# Designing a nanobody against a Shewanellaceae transcriptional antiterminator

The target, a transcriptional antiterminator from Shewanellaceae (possibly one domain of it): MMTPYQPISCSLYDQIELACIKGKTIKIELLDGSEITAVPKTTETHSDKNEYLVLTNAEQEVSIRLDLIAMLHFCL

The starting nanobody: QVQLVESGGGLVQAGGSLRLSCAASGRSISGYNMAWFRQAPGKEREFVAAVSKNGLVTYADSVKGRFTISRDNAKNTVFLQMNSLKPEDTAVYYCAASLSGLLPRGVDEIDYWGQGTQVTVSS

Co-folded model of the target and the binder:
């Protein structure tokens, strides 16, 4: 993404950290309205100096920049 | 049909950096998963990095931590920032697009290819 990284709220960051600690499948709503169902693992800083949430989806490791996340759903 | 044209390749010293660009035309990339692949002489084309249409990224183990893929849908362009380059990164780099809903990892998952740009990393 070419958009400049914007810091996320402390509340959302705390929820992301909690989700990684719990390690259960969650639904992640993105700013564009799309949704991802995955297991959150950890946060990382990538070589672009931005923070990413590391996810596992069907045994594939993928990452998403934190400021693209709108909401987490801890359904079930 | 989308057409993909890479640029930004060249000769760079080991440890250096290079930024590749992939300009798309014909259609907006917003509906496509985008990727970079590379092919060294005598080897098969291999996956480097991908970014989904909604912003998920994934990398080959050999480049993780050194390369960053990004997309700018407004400019219809995909980038590959390559840092800490090694001689083994020497290859022709190809921009790739996939219509499927999955992040592409294999050449058989790609719908459109660019012409490639040469990257040469000297010792």
């Amino acid at each position: 993404m070419m958009t400049p990284y914007q810091p996320i709220s402390c509340s959302l960051y705390d929820q992301i950290e909690l989700a990684c600690i719990k390690g259960k499948t969650i639904k992640i709503e993105l700013l564009d309205g799309s949704e991802i169902t995955a297991v959150p693992k950890t946060t990382e800083t990538h070589s672009d100096k931005n923070e990413y949430l590391v996810l596992t989806n069907a045994e594939q490791e993928v990452s998403i920049r934190l400021d693209l996340i709108a909401m987490l759903h801890f359904c079930l | 049909q989308v057409q993909l044209v890479e640029s930004g390749g060249g000769l760079v010293q080991a440890g250096g950096s290079l930024r590749l660009s992939c300009a798309a035309s014909g259609r907006s990339i917003s509906g496509y998963n985008m990727a970079w692949f590379r092919q060294a002489p005598g080897k098969e084309r291999e996956f480097v990095a991908a970014v989904s249409k909604n912003g998920l990224v994934t990398y080959a183990d050999s480049v993780k931590g050194r390369f960053t893929i990004s997309r700018d849908n407004a400019k219809n362009t995909v980038f590959l920032q390559m840092n800490s380059l090694k001689p083994e990164d020497t290859a022709v780099y190809y921009c790739a697009a996939s219509l499927s809903g999955l992040l592409p990892r294999g050449v058989d998952e790609i719908d459109y290819w660019g012409q490639g740009t040469q990257v040469t990393v000297s010792s």

The site is mostly strands and loops. The binder's CDR2 does much of the work: Asn54 hydrogen-bonds to target Ser34, Leu56 rests on Ile36, Val62 and Ile64, Val57 pairs backbones with Ser63, and Thr58 bonds to the Glu61 backbone. Leu103 in CDR3 also meets target Val62, while the framework reaches Met2, Ser47, Asp48 and Glu61.

Every structure here is modeled, and every verdict on binding is a prediction from those models, not a measurement. Numbering runs sequentially along each chain rather than by an antibody scheme. Each design adds mutations to the incumbent, the best binder so far.

## CDR2 and its neighbors

How would the binder fare with p.Gly55Thr and p.Tyr59Arg? Likely far worse than the starting design. Gly55 only grazes target Ser63, Ile64 and Leu68, and Tyr59 only grazes His46, yet the variant has no reliable pose. Such light contacts don't explain the drop.

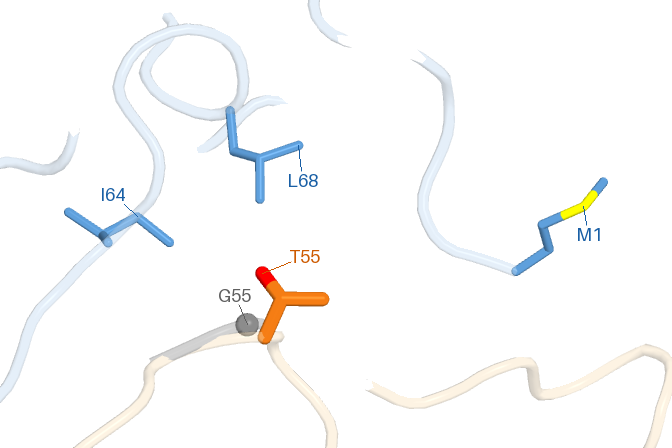
Close-up of p.Gly55Thr with target Met1, Ile64 and Leu68; the old side chain is gray, the new one orange and the target blue. Only one of the repeated predictions is pictured each time, with dashes for its possible hydrogen bonds; a bond that most other predictions lack is treated as absent in the text.

Is a variant with p.Tyr59Lys and p.Leu103Val worse at binding? Yes, it is predicted to be worse. Valine shortens the side chain that meets target Val62, and lysine puts a charge where a ring was. The model cannot place this binder confidently, so the blame stays shared.

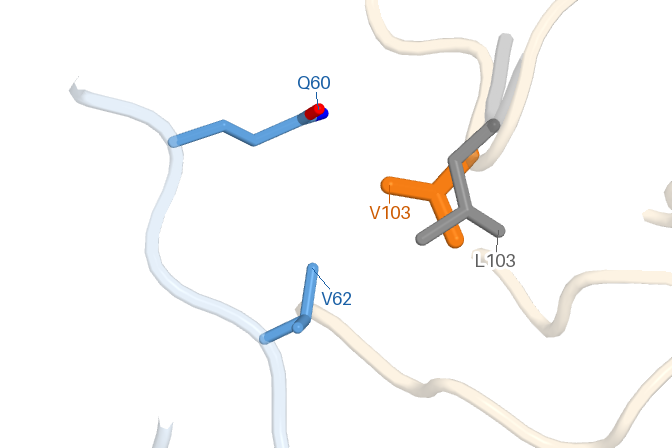
p.Leu103Val beside target Gln60 and Val62.

Are p.Tyr59Asp and p.Leu103Tyr a help, a hindrance or neither? A large hindrance, by prediction, again without a dependable pose. Tyrosine may be too bulky beside target Val62, though replacing binder Tyr59 is the common thread so far.

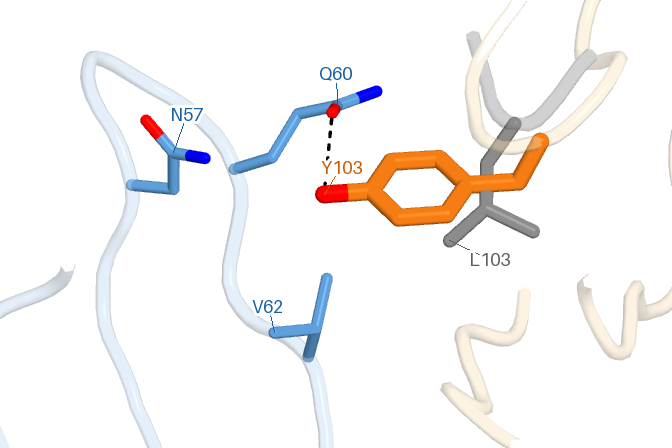
p.Leu103Tyr with target Asn57, Gln60 and Val62.

Are p.Asn54Asp, p.Leu56Ile, p.Val57Asp and p.Tyr59Asp likely to harm binding? Yes, likely severely, and no convincing complex emerges. Asn54 and Val57 lie against target Leu30 and Tyr52 respectively, and burying carboxylates on such surfaces would plausibly be costly.

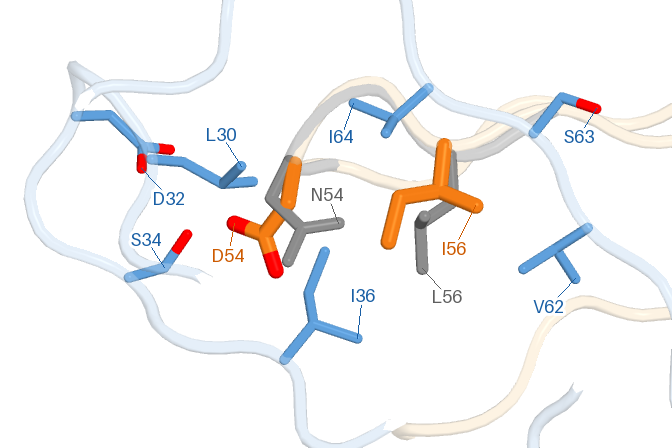
p.Leu56Ile and p.Asn54Asp, overlaid on the earlier pose, near target Leu30, Ser34, Ile36 and Val62.

Do p.Asn54Glu, p.Gly55Val, p.Thr58Ser and p.Leu99Ser make a weaker binder? Yes, a far weaker one is predicted, with its placement uncertain. Leu99 has no steady target contact, so suspicion falls on CDR2, where the mutations alter the partners of target Ser34 and Glu61 and replace a flexible glycine.

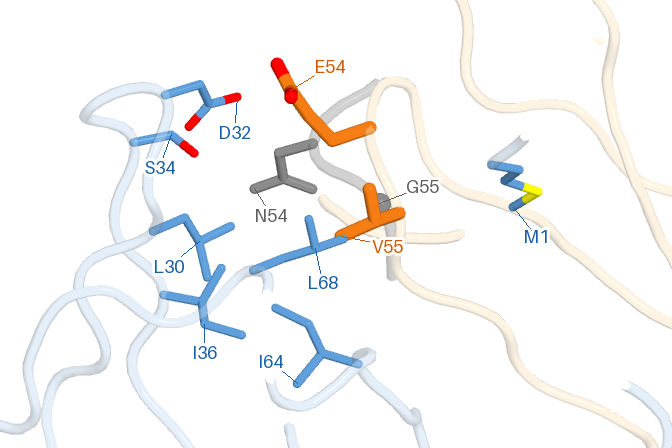
p.Asn54Glu and p.Gly55Val with target Leu30, Asp32, Ser34 and Leu68.

## The surface around target Ile36 and Ile64

How would a binder carrying p.Gly55Phe and p.Leu56Tyr compare? Likely better than the incumbent. Phe55 sits against target Leu68, which glycine merely brushed. Tyr56 keeps leucine's contacts with Ile36, Val62 and Ile64 and extends to Leu30. The rings probably cover this hydrophobic patch more fully, though their contributions can't be separated.

Nearby, binder Asn54 leaves target Leu30 and gains a hydrogen bond to Asp32, and the Leu103 backbone bonds to Gln60. Both mutations carry forward.

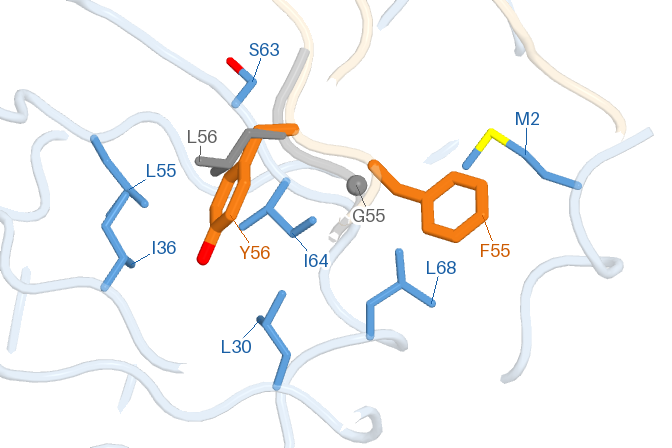
p.Leu56Tyr and p.Gly55Phe among target Leu30, Ile36, Ile64 and Leu68.

Does the binder get worse with p.Tyr56Leu, p.Val57Leu, p.Leu102Met and p.Arg105Tyr? Yes, far worse in the model. Leu56 falls short of target Leu30, Leu57 keeps its backbone bond but stops packing against Ser63, and Met102 no longer brushes Ile36 or Val62. Asn54 also loses Asp32. Tyr105 settles against Gln60, apparently too little compensation.

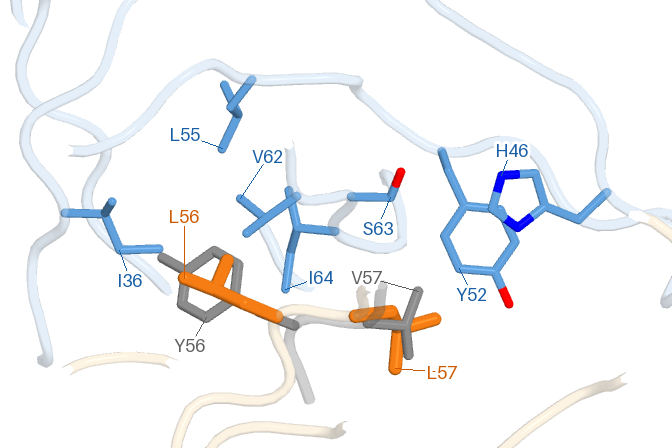
p.Tyr56Leu and p.Val57Leu with target Ile36, Tyr52, Val62 and Ser63.

## The target's Asp32 loop and adjoining strands

What is the verdict on p.Asn54Arg with p.Leu102Met? A major predicted hindrance. Arginine might seem a natural partner for target Asp32, but no trustworthy pose results. It may be too long for asparagine's place, or the methionine may be responsible.

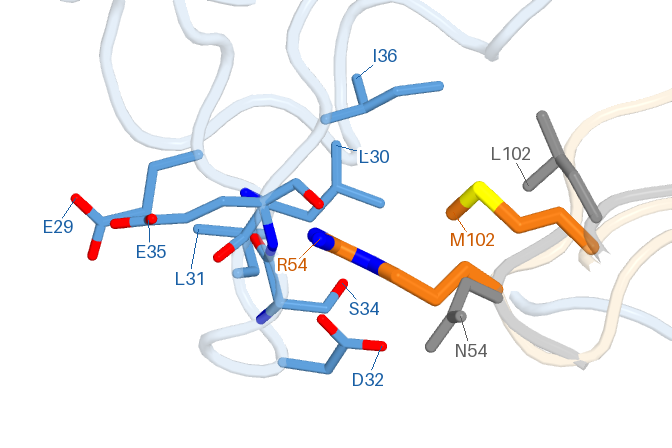
p.Leu102Met and p.Asn54Arg, overlaid on the earlier pose, with target Asp32, Ser34 and Ile36.

Should we expect harm from p.Asn54His and p.Val57Gln? Yes, considerable harm is predicted. His54 keeps the bond to target Asp32 and adds packing on Ser34. Gln57 retains the backbone pairing but loses valine's packing on Tyr52 and Ser63, making it the likelier culprit. Valine is compact, nonpolar and well suited to strand geometry.

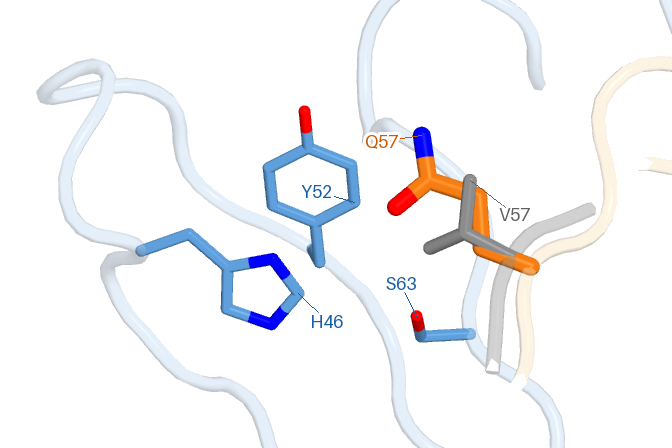
p.Val57Gln beside target His46, Tyr52 and Ser63.

Do p.Gly31Ser, p.Phe55Gly, p.Tyr56Leu and p.Ile110Val weaken the binder? Yes, greatly, according to the model. Positions 31 and 110 have no steady target contact. Removing the rings costs the packing at target Leu68 and position 56's reach to Leu30. Binder Asn54 returns from Asp32 to Leu30, and Leu103 loses Gln60 and Val62, suggesting that the rings also help seat their neighbors.

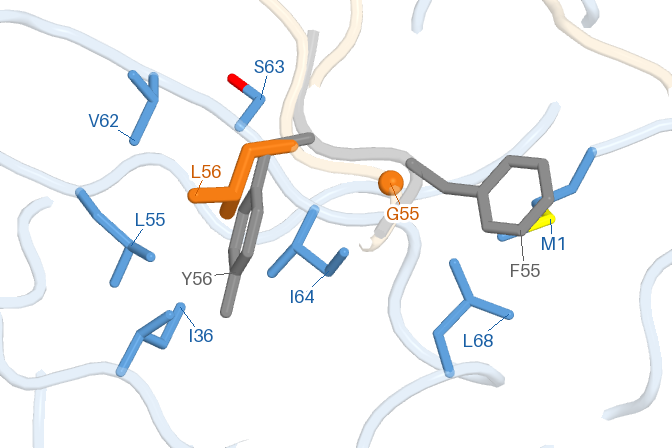
p.Tyr56Leu and p.Phe55Gly with target Ile36, Val62, Ile64 and Leu68.

How would p.Asn54Asp and p.Tyr59Phe fare against the incumbent? Likely far worse, with no well-defined pose. Aspartate swaps a hydrogen-bond donor for a negative charge beside target Asp32, where repulsion is plausible. Phe59 lacks only a hydroxyl, but cannot be cleared.

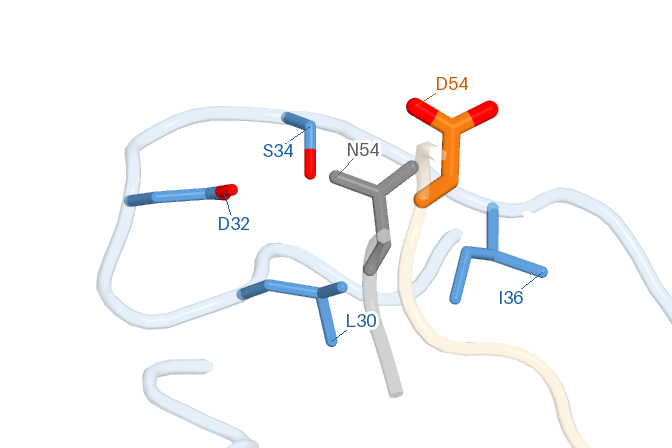
p.Asn54Asp with target Leu30, Asp32, Ser34 and Ile36.

Is a design with p.Asn54Tyr, p.Phe55Met, p.Val57His and p.Thr58Lys a poorer binder? Yes, it is predicted to be much poorer. The binder's partners for target Asp32, Leu68, Ser63 and Glu61 all change together, and the resulting pose is too uncertain to single out a cause.

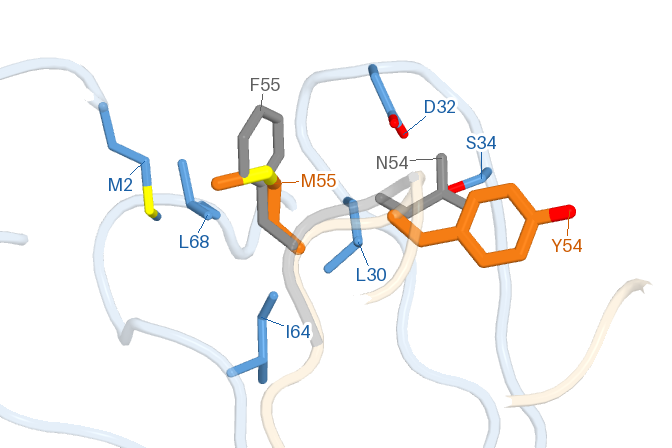
p.Asn54Tyr and p.Phe55Met, overlaid on the earlier pose, near target Asp32, Ser34 and Leu68.

Do p.Asn54His and p.Leu102Ser help, hinder or neither? They hinder strongly in the prediction. His54 looks comfortable, bonding to target Asp32 and Ser34. Ser102, however, loses leucine's light touch on Ile36, Asn57 and Val62. That leucine may matter more than its faint contacts suggest, perhaps by shielding the edge of the hydrophobic patch.

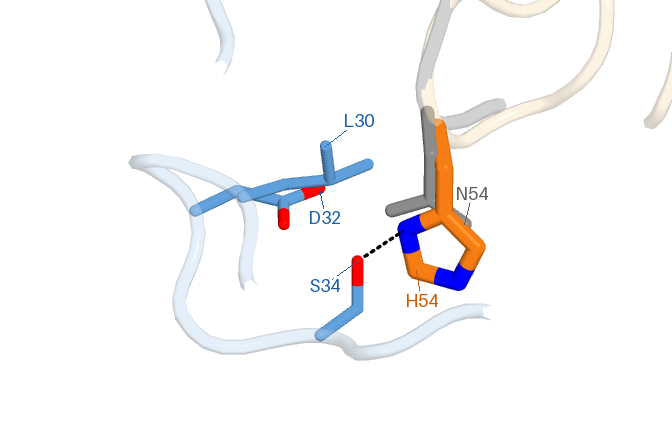
p.Asn54His with target Leu30, Asp32 and Ser34.

## Where CDR2 and CDR3 meet the target

Are p.Phe55Ile, p.Tyr56Val, p.Leu102Ile and p.Arg105Glu likely to be harmful? Yes, likely very harmful, and the model finds no secure placement. Smaller, β-branched side chains probably cannot cover target Leu30 and Leu68 as the rings do, though the CDR3 changes, including a charge reversal near Gln60, may contribute.

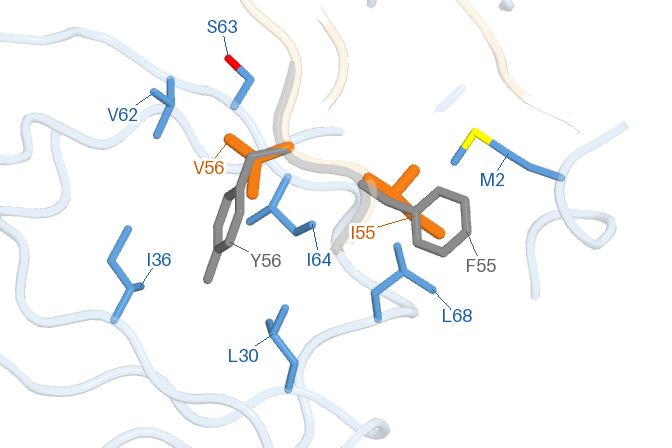
p.Tyr56Val and p.Phe55Ile, overlaid on the earlier pose, with target Leu30, Ile36, Ile64 and Leu68.

Do p.Gly31Ser and p.Leu103Thr make a weaker binder? No, a stronger one is predicted. Thr103 gives up leucine's packing on target Val62, but keeps the backbone bond to Gln60 and adds a side-chain bond to it. Ser31 makes no steady contact, so threonine is the more visible explanation, though it is not tested alone. This becomes the incumbent.

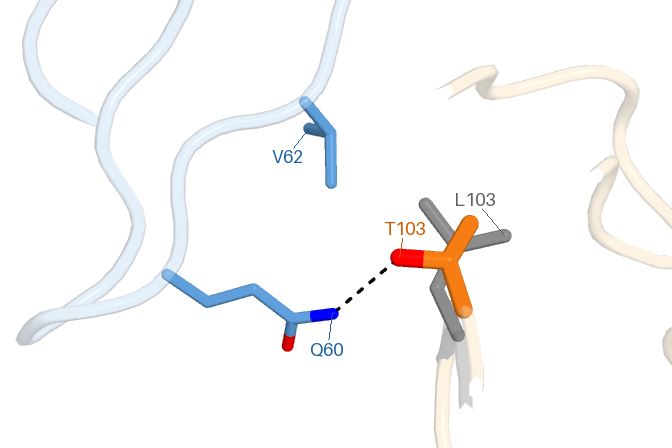
p.Leu103Thr beside target Gln60 and Val62.

How would the binder do with p.Ile29Leu, p.Asn54His, p.Leu99Ser and p.Thr103Val? Likely better than the incumbent. His54 holds target Asp32 and lays its ring on Ser34. Val103 trades threonine's side-chain bond for packing on Val62, keeping the backbone bond to Gln60, and Leu102 now packs against Ile36. Positions 29 and 99 make no steady contact.

All these mutations carry forward. His54, Ser99 and Val103 each appeared in losing designs, so a failed combination does not condemn every member.

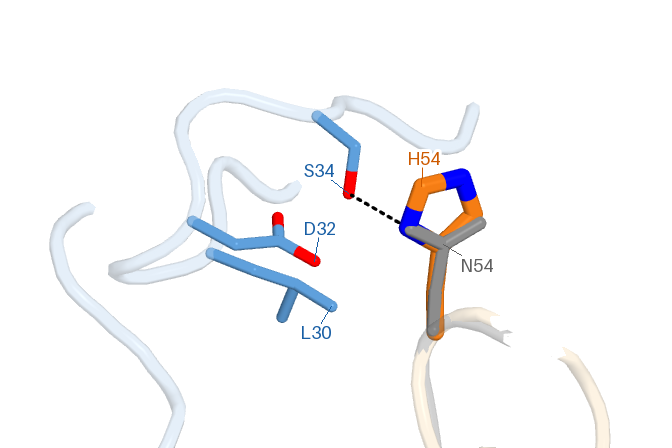
p.Asn54His near target Leu30, Asp32 and Ser34.

Is a variant with p.His54Asn, p.Phe55Leu, p.Tyr56Leu and p.Val103Leu worse at binding? Yes, the prediction is far worse. Leucines at 55 and 103 keep their predecessors' contacts, but Leu56 loses target Leu30 and Leu55, both reached by tyrosine. Asn54 turns to Ser34 and Leu30 instead of Asp32. Binder Leu102 also loses Val62, and Arg71 its backbone bond to Met1.

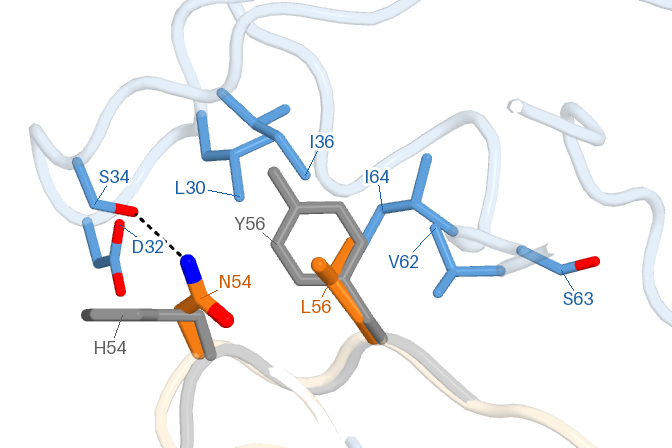
p.Tyr56Leu and p.His54Asn with target Leu30, Asp32, Ser34 and Ile36.

## What this target wants

The best design carries p.Ile29Leu, p.Gly31Ser, p.Asn54His, p.Gly55Phe, p.Leu56Tyr, p.Leu99Ser and p.Leu103Val. It has a confidently modeled interface and is predicted to bind far better than the start.

Its sequence: QVQLVESGGGLVQAGGSLRLSCAASGRSLSSYNMAWFRQAPGKEREFVAAVSKHFYVTYADSVKGRFTISRDNAKNTVFLQMNSLKPEDTAVYYCAASSSGLVPRGVDEIDYWGQGTQVTVSS

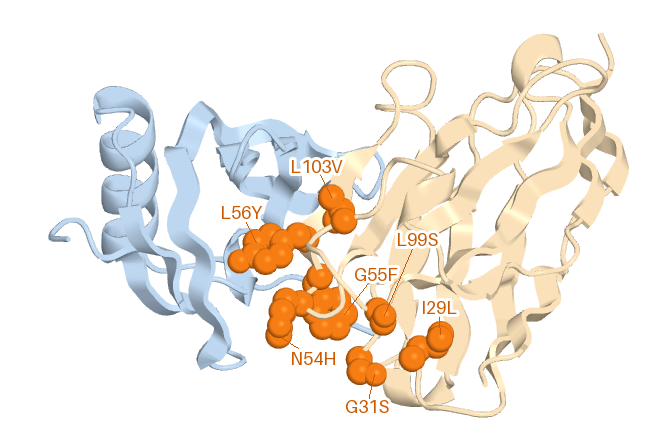
The final complex, with the target pale blue, the binder pale orange and side chains that differ from the start as orange spheres.

The predictions favor an aromatic center in CDR2: Phe55 against target Met2 and Leu68, and Tyr56 across Leu30, Ile36, Leu55, Val62 and Ile64. Beside them, they favor a modest hydrogen-bond donor at 54, histidine or asparagine, facing Asp32. Compact Val57 packs on target Tyr52 and pairs with Ser63, while Thr58 bonds to the Glu61 backbone.

In CDR3, they favor Leu102 against target Ile36 and Val62, and a small β-branched residue at 103, valine or threonine, with its backbone bonded to Gln60. The framework contacts are untested by mutation: binder Lys64 forms a salt bridge with target Glu44, Phe67 and Thr68 bond to Ser47, and Arg71 and Asp72 hold Met1.

The predictions argue against charged residues at 54, smaller side chains at 56, and replacing Val57, Tyr59 or Leu102. Every design making such a change fares worse, although always alongside other mutations, and Tyr59's slight contact leaves its apparent importance unexplained.